User: Which surface of the target, a DUF433 domain-containing protein, does this 72-residue minibinder cover?

Target: MMAKIVVNPEILDGKPIIEGTRLSVEHVLGLLASGMSKAEIIADYPELNEENIQAVQAYAAGRTYPSWALRNGVIIDLPTTRDRA

Starting binder: MSRMEFFSLMADRAAEKIGGMSKDEAKEQLPVLQAFSHFVSKIDDPEHAELKRQTLEQLKNIIEYLKRKIAQ

Structure prediction before any mutation:
């Protein structure tokens, strides 16, 4: 278990964040959506590593499932994602 | 910069880059754009409602483009 996305209702209003950083998943997702490579993102945010960015990509892949699958924990079960507080 | 303004800028940059993507790059990027569009749709920012609408329309067009690229 090398990278974690964590959700804590008491932190950042329950936004998914990359454990050990100040960066939310949505922020990194925006950088990826803009077309930045992993190397470019890490150059700008050196607290991130490739595994963190891969975890956001895996999180995104889970969010493309039908909403009932997302609600039933498909994204929550990602190997690097914790959805507990 | 507001959250909506940041997301709008990221969508603009996405639109600039999609034309050069290979089929494999489009496959990797499509779920990213779909997830991003979902987060944008959930933003409650009435002061940027026009920007939000424009950004969602742009993301829809980007997503359609990527789907076509993948289907080639």

Expert: Mainly the target's helical stretch from E26 to S34, plus a patch around its Y59 and A60. Every structure and binding outcome here is computed, not measured.

From binder helix 1, R3 forms a salt bridge with target E26, near the like charge of target K15, while F6, F7, M10 and R13 lie along the target helix. From binder helix 2, Q29 hydrogen-bonds to the backbone of target L32 and A33, and V32, L33, A35, F36 and F39 cover a largely nonpolar strip.

User: Each step mutates the best binder so far, the parent. Do R3L and F6Y push predicted affinity up or down?

Expert: Far down, in the prediction. Leucine cannot replace R3's salt bridge and only grazes target E26. Y6 gains a hydrogen bond to target H27 but gives up F6's contact with target L31, and binder F36 leaves target L29. The lost charge pair is a plausible cause, though neither mutation is isolated.

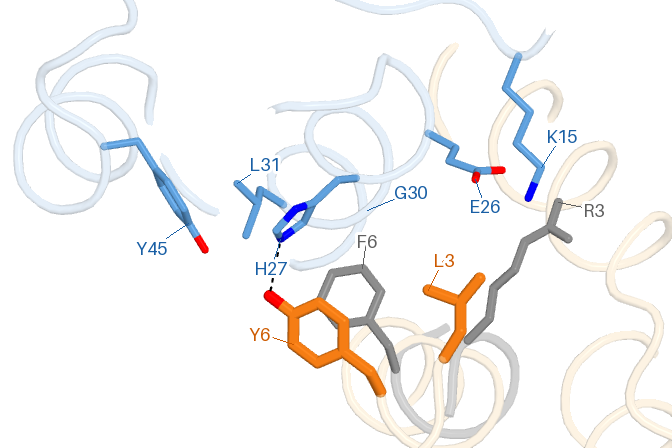
R3L and F6Y near target K15, E26, H27 and L31, with old side chains gray, new ones orange and target residues blue. Only one of the repeated predictions is pictured each time, with dashes for its possible hydrogen bonds; a bond that most other predictions lack is treated as absent in the text.

User: Is the target expected to be bound less tightly after F36L?

Expert: No, more tightly, as modelled, so F36L is carried forward. Where phenylalanine spans target L29, G30 and A33, leucine meets only G30. Binder F6 now reaches that glycine too, while binder Q29 loses its bond to target A33. The smaller side chain may let the helices settle differently, but the contacts give no clear explanation.

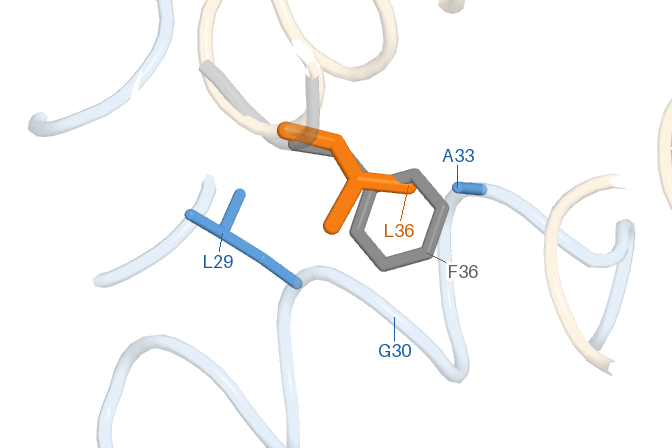
F36L beside target L29, G30 and A33.

User: Do F6Y and Q29N make a better or a worse predicted binder?

Expert: A worse one, by prediction. Y6 trades packing against target L31 for hydrogen bonds to the backbone of target H27 and L31. N29, one carbon shorter than glutamine, loses the bond to target L32, and binder M10 leaves target S34. Reach may matter at position 29, but either mutation could be responsible.

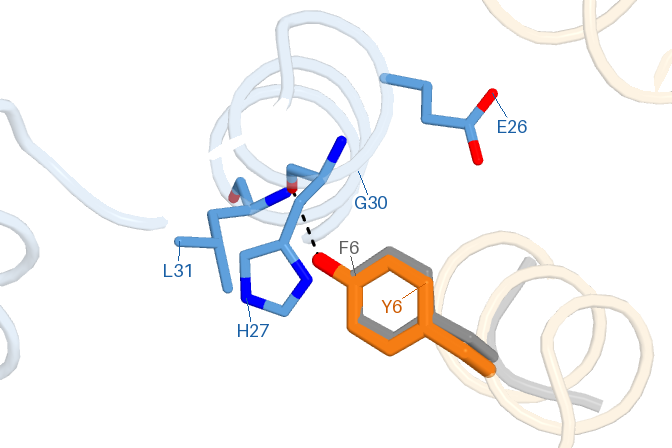
F6Y among target E26, H27, G30 and L31.

User: Do P31G and L59A make the modelled binder stickier?

Expert: No, it is predicted to be less sticky. Binder P31 rests on target A60 and A61, whereas glycine just brushes A60. New contacts, including a hydrogen bond from binder E28 to target Q57, do not rescue it. Position 59, in binder helix 3, has no lasting target contact either way, so any harm there might come through the binder's own fold.

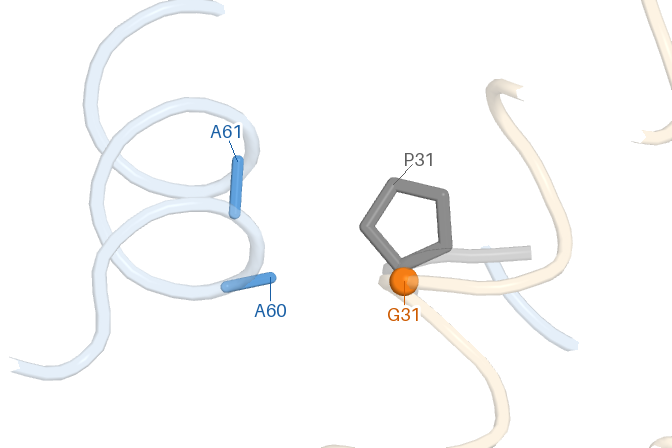
P31G next to target A60 and A61.

User: Which way does computed affinity move with M4W and P31G?

Expert: Up, as computed, and both join F36L in the parent. G31 gives up proline's contacts, and position 4 in helix 1 holds no steady contact before or after. Elsewhere, binder Q29 regains its bond to target A33, binder A35 shifts from target L29 to A61, and binder L36 reaches target L29. Since the previous step shares P31G, the accompanying mutation seems to decide the result, for reasons direct contacts do not reveal.

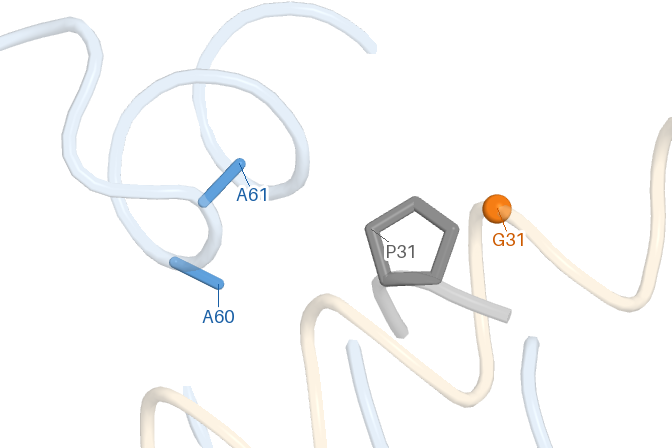
P31G with target A60 and A61.

User: Is predicted binding looser after R3L and A14I?

Expert: Yes, far looser in the prediction, with no reliable placement of the binder. In the parent, R3 pairs with target E26, and A14 skims target A33 and S34. Isoleucine might crowd that spot, but another large drop involving R3L points toward the salt bridge.

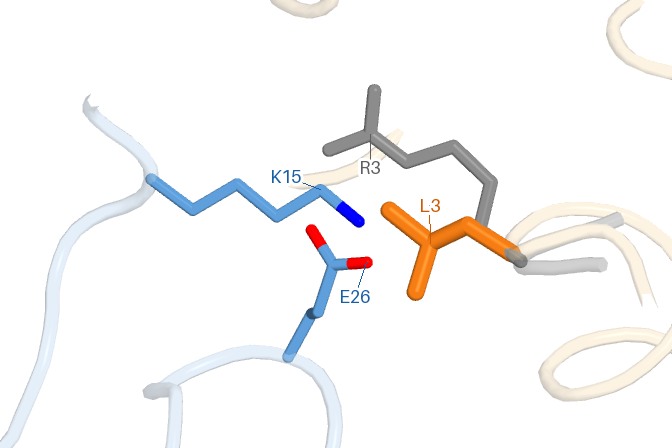
R3L near target K15 and E26, with the variant overlaid on the parent's pose.

User: Is the binder predicted to be better or worse with R13N and V32S?

Expert: Much worse, as predicted, and its pose is too uncertain to read new contacts. The parent's R13 lies against target S34, and its V32 against target L32 and A33. Asparagine shortens the first side chain and serine makes the second polar, so either could remove useful packing.

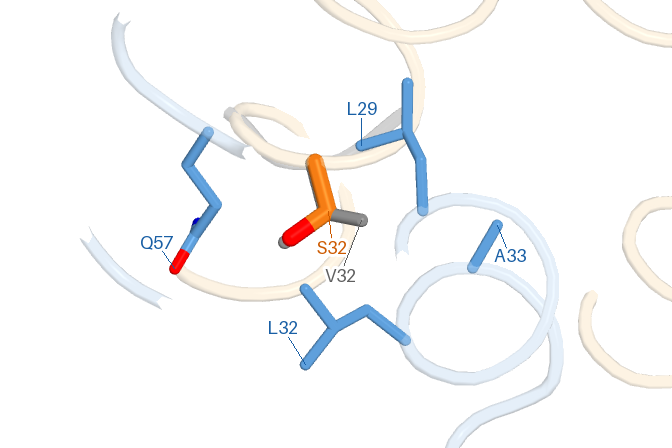
V32S, superimposed on the parent's pose, by target L29, L32, A33 and Q57.

User: Should R3V and A35I be expected to make it stickier?

Expert: No, the expectation is far less sticky. I35 keeps alanine's contacts with target A60 and A61 and adds target L29, and binder K17 bonds to the backbone of target S34. V3, however, hardly reaches target E26. The additions may fail to offset the missing salt bridge, or isoleucine may itself fit poorly.

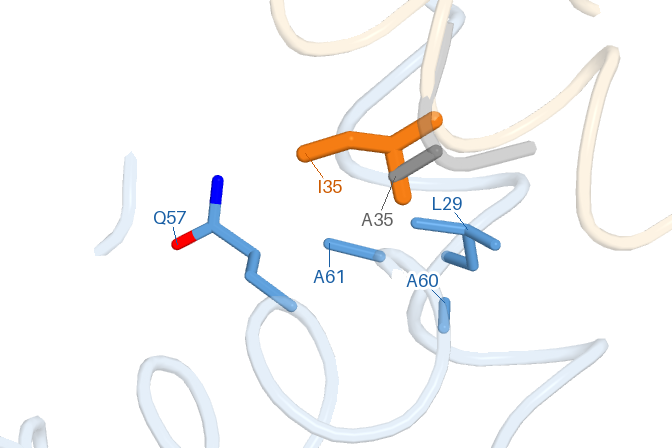
A35I facing target L29, Q57, A60 and A61.

User: Do M10A and L36F raise or lower modelled affinity?

Expert: They raise modelled affinity. The parent now carries M4W, M10A and P31G, with F36 restored. A10 keeps methionine's contact with target G30 but releases target L31 and S34. F36 covers target A33 as well as L29, and binder K17 bonds to the backbone of target S34.

Leucine is favored at position 36 in the earlier step, with M10 present. Perhaps trimming methionine makes room for the ring, or perhaps M10A helps enough to outweigh a cost.

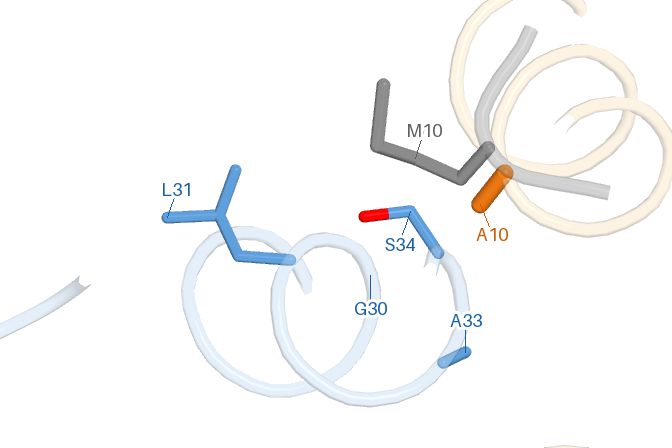
M10A over target G30, L31, A33 and S34.

User: Do Q29Y and V32S loosen the predicted hold on the target?

Expert: Yes, the predicted hold is weaker. Y29 lies against target A33 and G35 and keeps the backbone bond to A33, but loses the one to target L32. S32 swaps valine's nonpolar packing for a hydrogen bond to target Q57, and binder A35 comes away from target A60 and A61. A new polar bond may not repay lost packing, though the two mutations remain entangled.

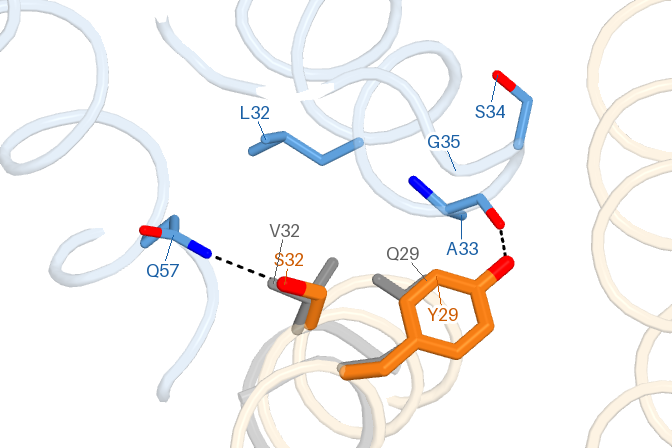
Q29Y and V32S around target L32, A33, G35 and Q57.

User: Do F36Y and F39V give a better or a worse computed binder?

Expert: A much worse one, computationally. Y36 retains the ring's contacts and adds target G30. Binder F39 spans target V25, E26, L29 and A60, but valine reaches only E26 and L29. Binder A35 and H38 also lose target A61. This suggests that the large ring at 39 helps bridge the two target patches, although the new hydroxyl at 36 could also cost something.

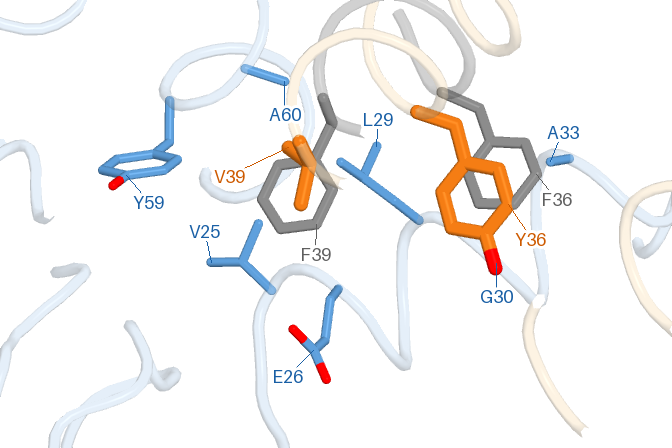
F36Y and F39V against target V25, E26, L29, G30, A33 and A60.

User: Is the binder modelled as stickier with R3E and V32F?

Expert: No, far less sticky, as modelled, and no dependable pose emerges. R3E puts a negative charge where arginine pairs with the negative target E26, which invites repulsion. Phenylalanine may also be too bulky for valine's place against target L32 and A33.

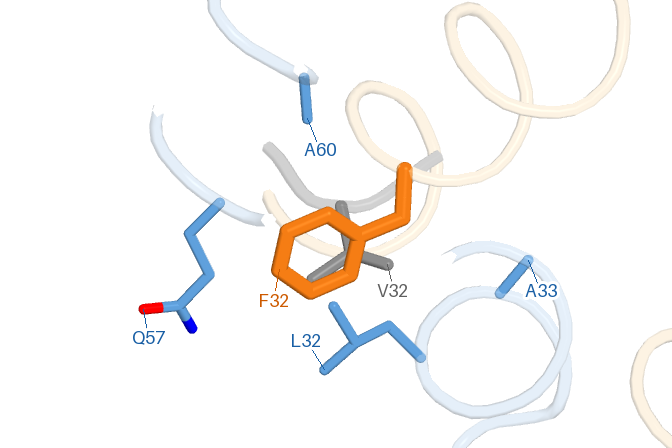
V32F near target L32, A33, Q57 and A60.

User: Does expected affinity go up or down with A10G and L33M?

Expert: Expected affinity falls sharply, leaving the binder's position uncertain. Glycine removes the methyl group that meets target G30 and tends to destabilize helices. Methionine is more flexible than the leucine resting on target A33. Either could contribute.

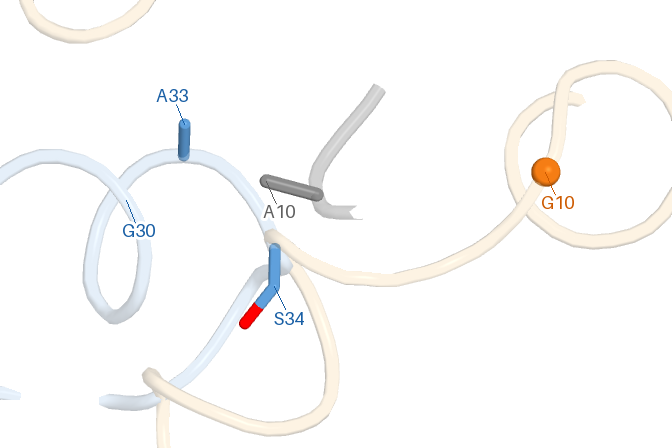
A10G, placed on the parent's pose, beside target G30, A33 and S34.

User: Is the target predicted to be held less tightly after F6K and K42S?

Expert: No, about equally tightly by prediction, and the parent stays. K6 loses the ring's packing against target H27 and G30. S42 loses lysine's hydrogen bond to target T81 and only skims target T64. Binder H38 gains a bond to the backbone of target A60, so the lost contacts may be either dispensable or compensated.

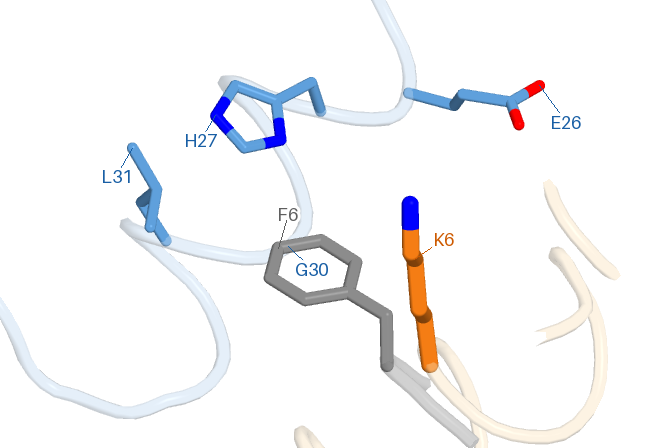
F6K alongside target E26, H27, G30 and L31.

User: Do V32T and K42N improve or worsen predicted binding?

Expert: They worsen predicted binding. Threonine resembles valine in shape but replaces a methyl with a hydroxyl, and it keeps target L32 while losing A33. N42 drops the bond to target T81. That bond also disappears in the previous step without net harm, so polarity at position 32 is the likelier cause.

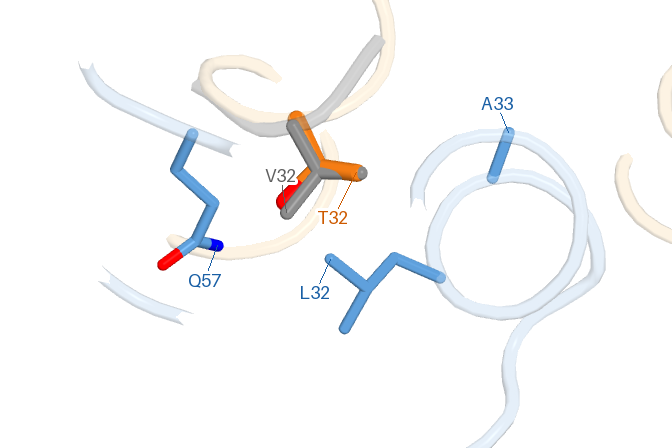
V32T by target L32, A33 and Q57.

User: Does F39R make the binder stickier in the predictions?

Expert: No, it is predicted to be far less sticky, with no trustworthy bound arrangement. This lone mutation replaces the ring covering target V25, E26, L29 and A60. Although arginine could in principle pair with target E26, a flexible, charged side chain probably suits this mostly nonpolar patch poorly.

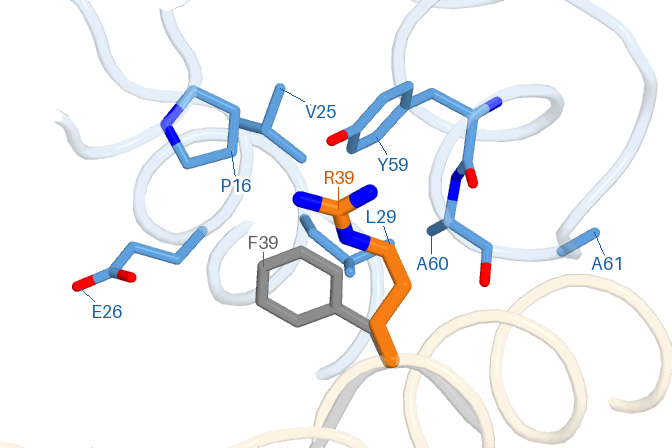
F39R, overlaid on the parent's pose, among target V25, E26, L29, Y59 and A60.

User: Which design comes out best overall?

Expert: The one carrying M4W, M10A and P31G, which is predicted to bind far better than the start and has a confidently modelled interface.

Its sequence: MSRWEFFSLAADRAAEKIGGMSKDEAKEQLGVLQAFSHFVSKIDDPEHAELKRQTLEQLKNIIEYLKRKIAQ

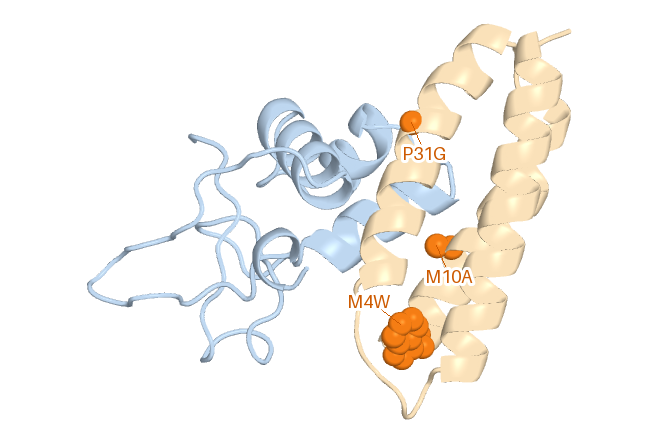
The whole final complex, with the target pale blue, the binder pale orange and side chains that differ from the start as orange spheres.

User: What does this target want from a binder?

Expert: The predictions favor a nonpolar face on binder helix 2. The clearest case is F39, whose ring covers target V25, L29 and A60. They also favor compact, nonpolar V32 against target L32 and A33, flanked by L33 and A35, with phenylalanine or leucine at 36. On helix 1, they favor R3 opposite target E26, and alanine at 10 over target G30 when paired with F36. Binder Q29 and K17 add hydrogen bonds to the target backbone, while binder positions 6 and 42 appear more forgiving.

The predictions argue against losing the positive charge at 3, putting polar or bulky residues at 32, and shrinking or charging 39. Apart from F39R, those warnings rest on paired mutations and are less certain. Extra contacts alone do not ensure better predicted binding.